The target is a prophage protein from Enterobacteriaceae.

Target sequence: MNQLKRLVVSGLLFASFGANAECWIIGDLKGQEASSSDGYNYKLSSIPDTFHLVISKEKADLILAKDGIGGGIDYYPLSPNAMMGRSYRDGQLTLVTWAISNDGKVIHTRTISRSDIGSFTGSFVGNVKGKC

Starting minibinder: GVDPAIVQELYDSVDENLPEAYKEKGREKVKAIGKAKKKDLKAKKSDLAMFYIQPEQYGLDMKPNALEELLDILKKVPT

Backbone model:
Amino acid sequence: MNQLKRLVVSGLLFASFGANAECWIIGDLKGQEASSSDGYNYKLSSIPDTFHLVISKEKADLILAKDGIGGGIDYYPLSPNAMMGRSYRDGQLTLVTWAISNDGKVIHTRTISRSDIGSFTGSFVGNVKGKC
Amino acid sequence: GVDPAIVQELYDSVDENLPEAYKEKGREKVKAIGKAKKKDLKAKKSDLAMFYIQPEQYGLDMKPNALEELLDILKKVPT
């Protein structure tokens, strides 16, 4: 059992490492946003949801904590603690960033532009509320 | 200004399509449309539509046709 136990542990660790993702519970997002609807006047804004931010070497996702439902766009890992989302679909450009900071904060930006509706920019800071 | 029946359609869209956490803000934006003077109406319509296209809402809990249905209702509000 010695050689097989060692191989199984090593294989599980490598497979677990490939399947293991960091998962942060994030919320309390507050910041500022501006949109074309009023000529890009920046105003205070908040995002009321709690999310799970999931990052592994191969994939990333933003998940709504209440329902477990994933994000509406594709996310890509940039580092062990940062990801970006991007989409260009139906004339709508969406660019999003999420990063976990060493001080227990989460940093988030978004750009949304759709020529028939308008354009939007926002920058937010929130809290890491725990690991999941 | 805006036909009360159309304002009610906008409230119904918010209550049916937006996630619970976003319904209060959505209703406030509909109320702003109902109270807007004609010169401000285009901006208030745009503000509600921009609220519907945020990626967290679309990816998390929006019906697939919610934005298209909203835009159809908003076409009934002349600017």

Every structure and outcome here is computed, not measured in an assay.

## Design 1

The binder edits are Glu20 to Tyr, Asp47 to Gln, Met50 to Thr and Gly59 to Tyr. Only Met50 starts with substantial contacts, lying across target residues Ile117 to Phe120. Together the edits weaken predicted binding, so the starting design remains our reference. All four new side chains merely graze the target, and binder Ser46 loses its hydrogen bond to the Ile117 backbone. Threonine may be too short to replace methionine.

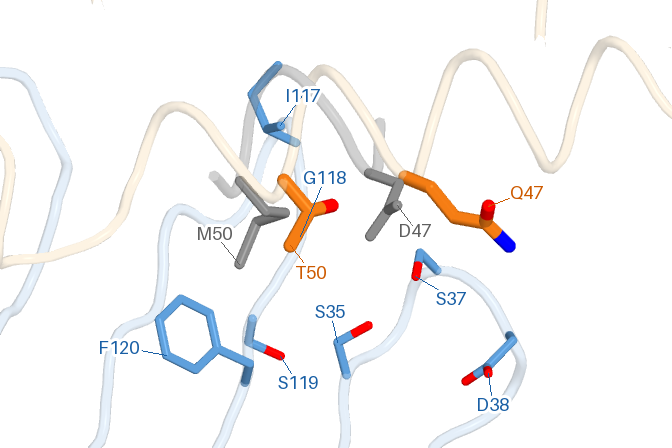
Met50 to Thr and Asp47 to Gln near target Ser37, Ile117 and Phe120, with old side chains gray, new ones orange and target residues blue. Throughout, dashed lines are the polar contacts of just the one model drawn; only those that persist from model to model count as bonds in the text.

## Design 2

Next come Ser13 to Ala, Pro55 to Leu, Met62 to Tyr and Leu71 to Glu. Of these, only Leu71 contacts the target, at Ile117. Predicted affinity rises, and this becomes the reference. Glu71 forms a salt bridge with target Arg114, while binder Ala43 and Asp47 engage target Ser37 and binder Ala49 meets Ile117. The binder may sit better overall, but no single edit can take the credit.

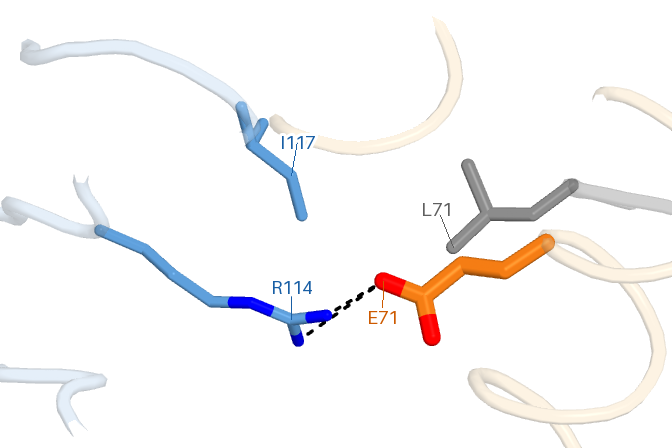
Leu71 to Glu beside target Arg114 and Ile117.

## Design 3

Here we have Ala21 to Met, Tyr22 to Gln and Ser46 to Ala. Ala21 grazes target Asp49, Tyr22 hydrogen-bonds to it while covering Pro48, and Ser46 bonds to the target's Ile117 backbone. The prediction is unfavorable, and the reference stands. Met21 reaches target Lys66 and Gln22 still bonds to Asp49, which perhaps cannot repay the loss of the aromatic ring and serine hydroxyl.

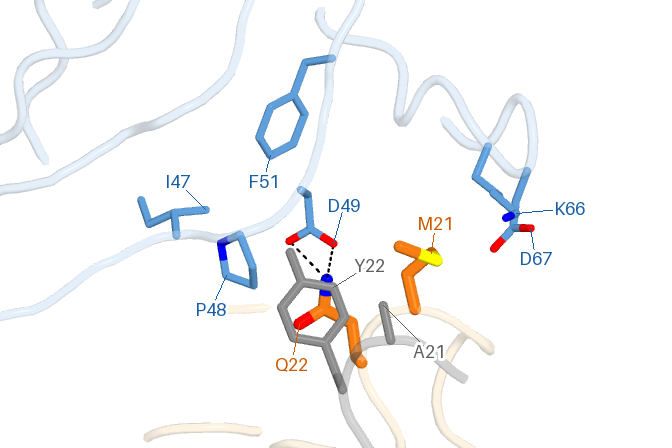
Tyr22 to Gln and Ala21 to Met near target Pro48, Asp49 and Lys66.

## Design 4

This design pairs Lys37 to Pro, in a loop position without steady target contact, with Glu71 to Ala, at the partner of target Arg114. The pair is computed to be strongly affinity-reducing and is dropped. Neither new residue engages the target. The salt bridge disappears, but the contacts alone do not explain so large a fall.

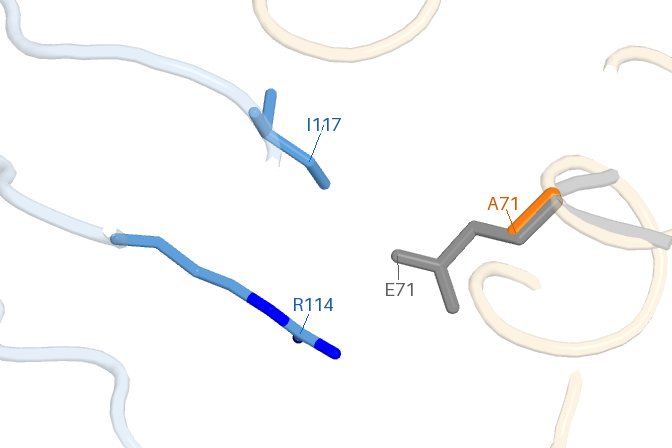
Glu71 to Ala beside target Arg114 and Ile117.

## Design 5

Ser46 to Leu and Asp47 to Leu replace residues that hydrogen-bond to the target's Ile117 backbone and Ser37, respectively. Binding is expected to be far looser than the reference, which we keep. The binder can no longer be placed reliably, so there are no contacts to read. Two bulky, nonpolar side chains plausibly fit this polar spot poorly.

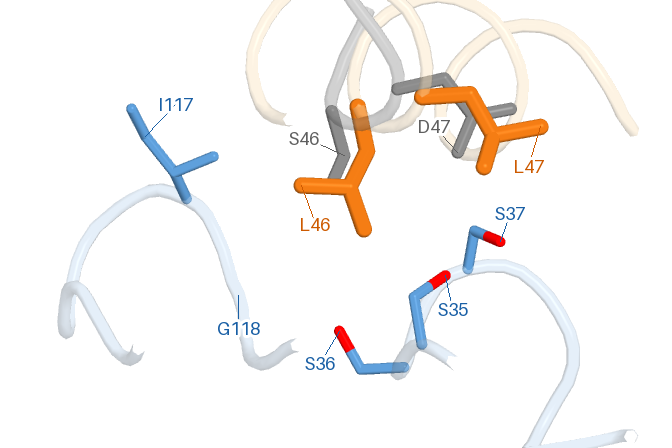
Ser46 to Leu and Asp47 to Leu near target Ser37 and Ile117.

## Design 6

The edits are Tyr22 to Lys, Ser46 to Val and Met50 to Ile. On the target, Tyr22 holds Pro48 and Asp49, Ser46 the Ile117 backbone, and Met50 Ile112 and Gly118 through Phe120. The modelled effect on binding is unfavorable, so none is kept. Lys22 pairs with Asp49, but Val46 cannot make serine's hydrogen bond, and Ile50 reaches only Gly118 and Phe120. A branched side chain may follow this strand less well than flexible methionine.

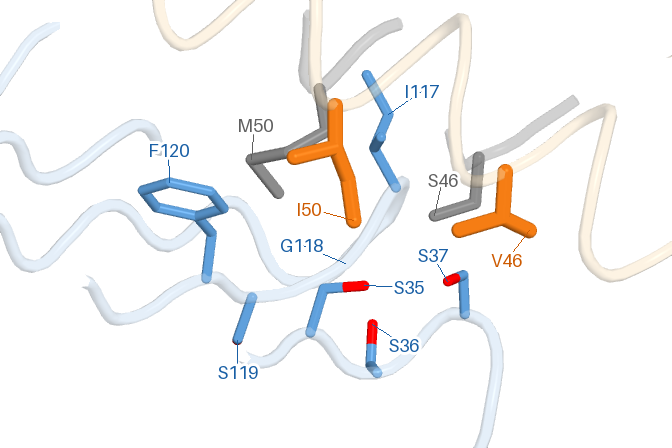
Met50 to Ile and Ser46 to Val near target Ser37 and Ile117 through Phe120.

## Design 7

Tyr22 to Arg changes the ring against target Pro48 and Asp49, and Asp47 to Ser changes the hydrogen-bond partner of target Ser37. The pair greatly weakens predicted binding and is set aside. Arg22 retains Pro48 and forms a salt bridge with Asp49, while Ser47 only brushes Ser37. Complementary charge may be a poor substitute for tyrosine's flat ring, though neither edit is isolated.

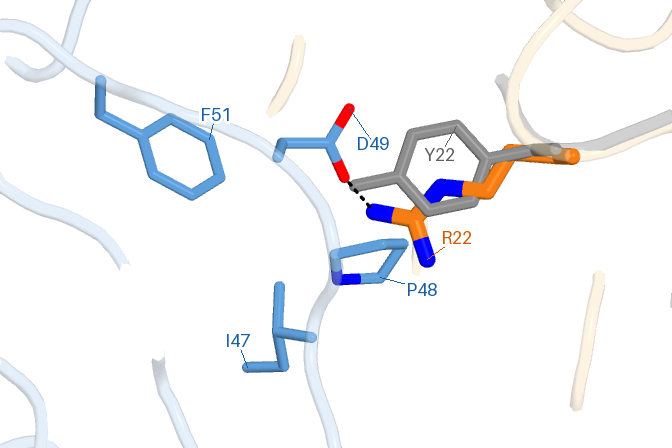
Tyr22 to Arg beside target Pro48 and Asp49.

## Design 8

Now Lys37 to Pro joins Asp47 to Ser. Lys37 has no steady partner, and Asp47 bonds to target Ser37. Computed affinity rises, giving a new reference. Pro37 stays off the interface and Ser47 hardly reaches it. Elsewhere, binder Glu56 and Gln57 gain backbone hydrogen bonds with target Gly72, and Gln57 bonds to target Thr94, while some other polar contacts lapse. The benefit looks indirect. Since both edits are tolerated here, suspicion in designs 4 and 7 shifts to their companions, or to the combinations.

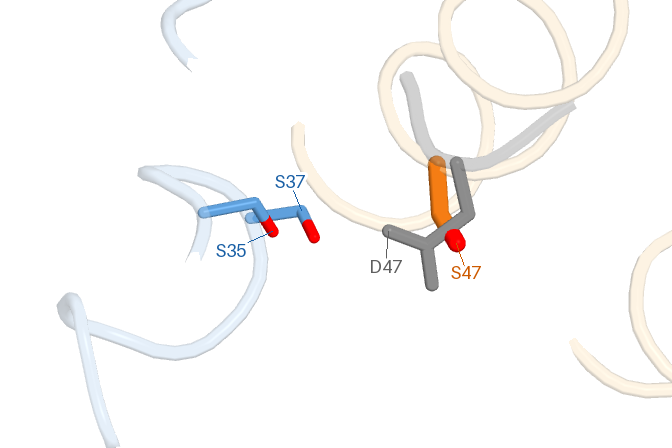
Asp47 to Ser near target Ser35 and Ser37.

## Design 9

Gln54 to Val and Tyr58 to Val both lie in the third helix. Gln54 rests against target Phe120, while Tyr58 nestles among target Ile47, Phe51, Trp98 and Arg110, hydrogen-bonding to His108 and Arg110. The prediction is strongly unfavorable, and the reference holds. Val54 adds contacts with target Arg110 and Ile112, but Val58 retains only Arg110. Emptying the tyrosine's pocket is the likeliest cause.

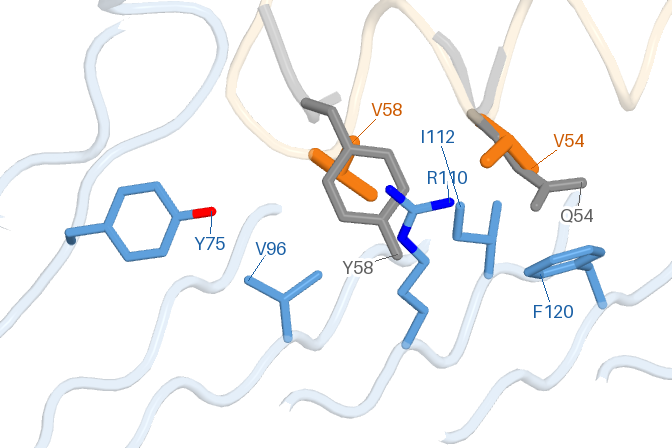
Tyr58 to Val and Gln54 to Val near target Arg110, Ile112 and Phe120, with the old binder overlaid on the new pose.

## Design 10

Tyr22 to Leu and Glu71 to Arg alter the partners of target Asp49 and Arg114, respectively. They are predicted to be sharply affinity-reducing and are discarded. The binder shifts, taking Leu22 to target Leu64 and breaking the hydrogen bond from binder Ser46. Arg71 pairs with target Asp116 but sits near the similarly charged Arg114. Either that repulsion or the missing tyrosine could drive the movement.

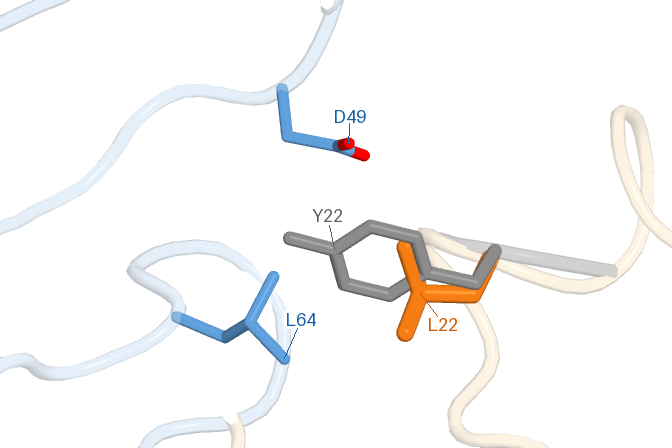
Tyr22 to Leu near target Asp49 and Leu64, with the old binder overlaid on the new pose.

## Design 11

The edits are Ile6 to Thr, Asp61 to Leu and Glu71 to Ala. Only Glu71 has a steady partner, target Arg114. Binding is expected to be tighter, and this design takes over as the reference. None of the new residues holds the target, so the contacts leave the gain unexplained. Ala71 also appears in design 4, which suggests that its effect depends on context and that the salt bridge is dispensable here.

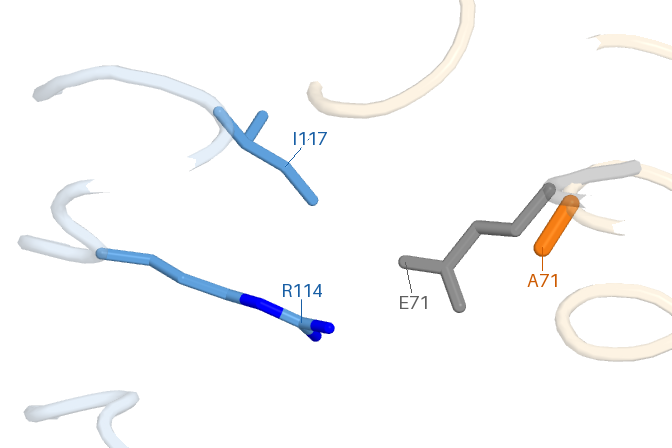
Glu71 to Ala near target Arg114 and Ile117.

## Design 12

This design combines Tyr22 to Arg, Ser46 to Thr, Gln57 to Ile and Leu60 to Phe. On the target, Tyr22 covers Pro48 and Asp49, Ser46 bonds to Ile117, Gln57 bonds to Thr94 and Arg110, and Leu60 touches Asp49 and Leu64. The computed effect on binding is very unfavorable, and nothing carries forward. Arg22 pairs with Asp49 and Phe60 adds target Phe51, but Thr46 and Ile57 lack their predecessors' hydrogen bonds. Those losses probably contribute, along with the missing tyrosine.

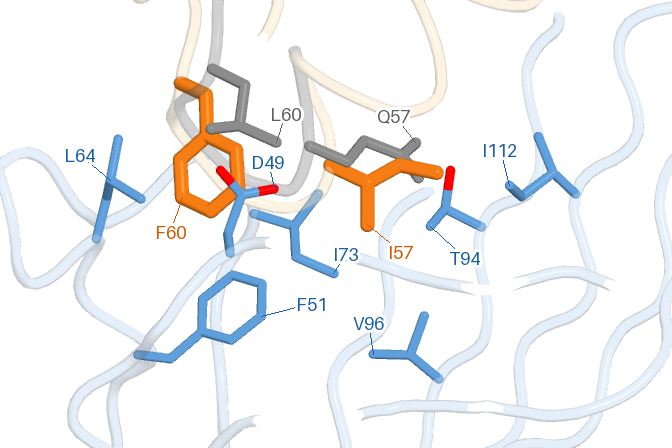
Gln57 to Ile and Leu60 to Phe near target Phe51, Leu64 and Thr94.

## Design 13

Ala49 to Val enlarges a residue facing target Ile117, and Leu60 to Tyr enlarges one against target Asp49 and Leu64. This greatly weakens modelled binding, so the reference stays. Both keep their partners, and Tyr60 even adds a hydrogen bond to Asp49. However, binder Tyr22 loses target Pro48, and binder Met50 loses target Ile117 and Gly118, as though the extra bulk pries them away.

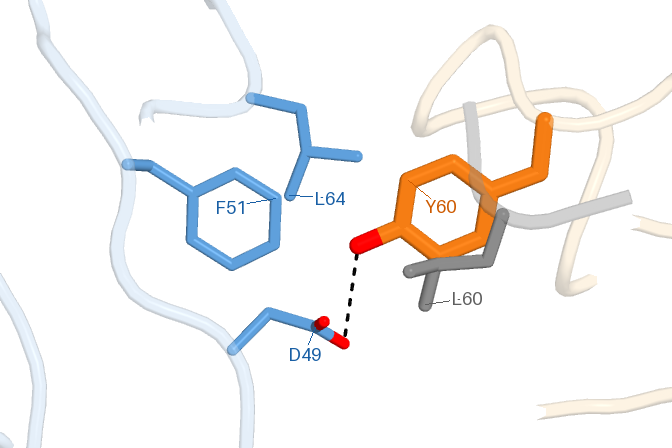
Leu60 to Tyr among target Asp49, Phe51 and Leu64.

## Design 14

Next are Ser46 to Lys, Met50 to Ala, Gln54 to Glu and Thr79 to Gln. The first three line the target's stretch from Ile117 to Phe120, while Thr79 has no steady contact. The complex is predicted to be far looser than the reference, and the edits are dropped. No dependable binding arrangement emerges, perhaps because so much of one helix face changes at once.

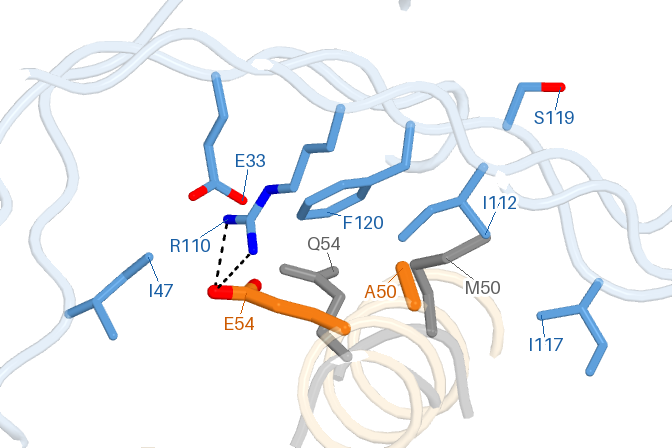
Met50 to Ala and Gln54 to Glu near target Glu33, Arg110 and Phe120.

## Design 15

Ile53 to Met changes a residue against target Gln92, Ile112 and Ile117, and Gln54 to Lys one against target Phe120. Predicted affinity falls steeply, leaving the reference unchanged. Met53 extends to Phe120, and Lys54 pairs with target Glu33 but lies close to target Arg110. That repulsion, or the altered shape at position 53, may explain why binder Glu56 and Gln57 lose hydrogen bonds to target Gly72 and Thr94.

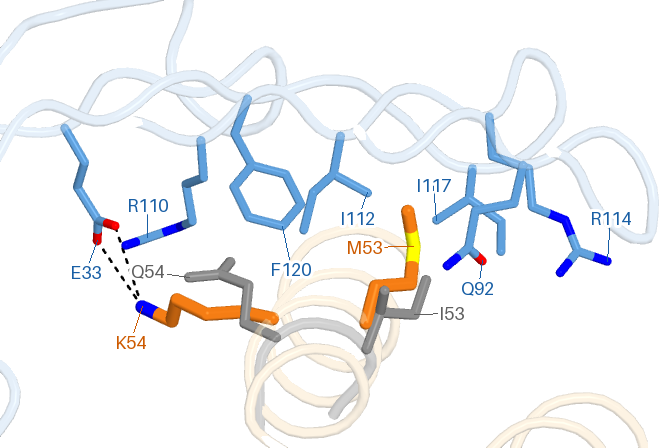
Ile53 to Met and Gln54 to Lys near target Glu33, Arg110, Ile112 and Phe120.

## Design 16

The edits are Tyr22 to Glu, Ile53 to Val and Glu56 to Met. On the target, Tyr22 holds Pro48 and Asp49, Ile53 meets Gln92, Ile112 and Ile117, and Glu56 bonds backbone to backbone with Gly72. The prediction is strongly unfavorable, and we keep the reference. Glu22 puts negative charge beside Asp49, while Val53 and Met56 only skim the surface. Repulsion and looser packing probably both contribute.

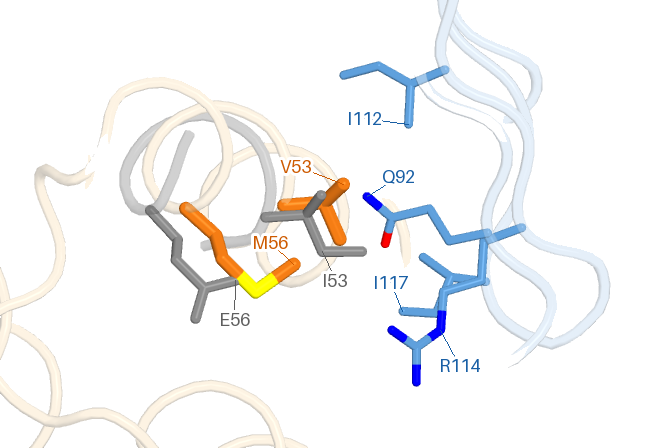
Ile53 to Val and Glu56 to Met near target Gln92, Ile112 and Ile117.

## What the predictions favor

The best overall is design 11, which accumulates the edits of designs 2, 8 and 11 and is predicted to bind far better than the start, with a confidently modelled interface.

Final sequence: GVDPATVQELYDAVDENLPEAYKEKGREKVKAIGKAPKKDLKAKKSSLAMFYIQLEQYGLLYKPNALEELADILKKVPT

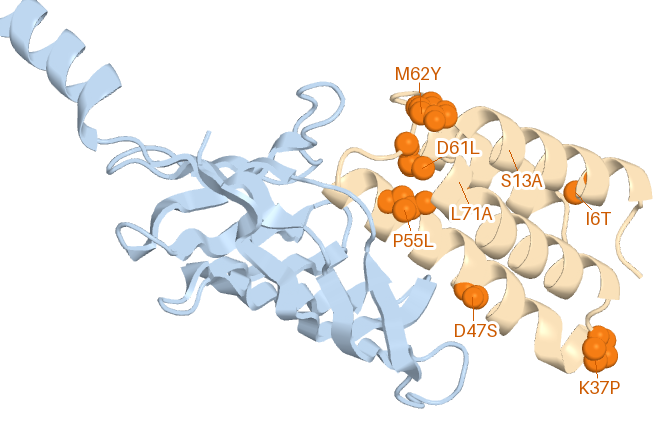
The final complex, with the target pale blue, the binder pale orange and side chains that differ from the start as orange spheres.

The retained edits all lie outside the core contacts, which come mostly from the binder's third helix. There the predictions favor a small hydrogen-bonding Ser46 and a compact Ala49 against target Ile117, with flexible Met50, hydrophobic Ile53 and neutral Gln54 covering the target's Ile112, Ile117 and Phe120 patch. They favor polar Gln57 toward target Thr94 and Arg110, and aromatic Tyr58 in the pocket by target Trp98 and His108. Outside that helix, binder Tyr22 and Leu60 flank target Asp49.

Because edits always come in groups, these preferences are inferences. Still, the predictions argue against replacing either tyrosine, enlarging binder positions 46, 49 or 60, shortening 50 or 53, or putting charge at 54, even when the change brings a new salt bridge.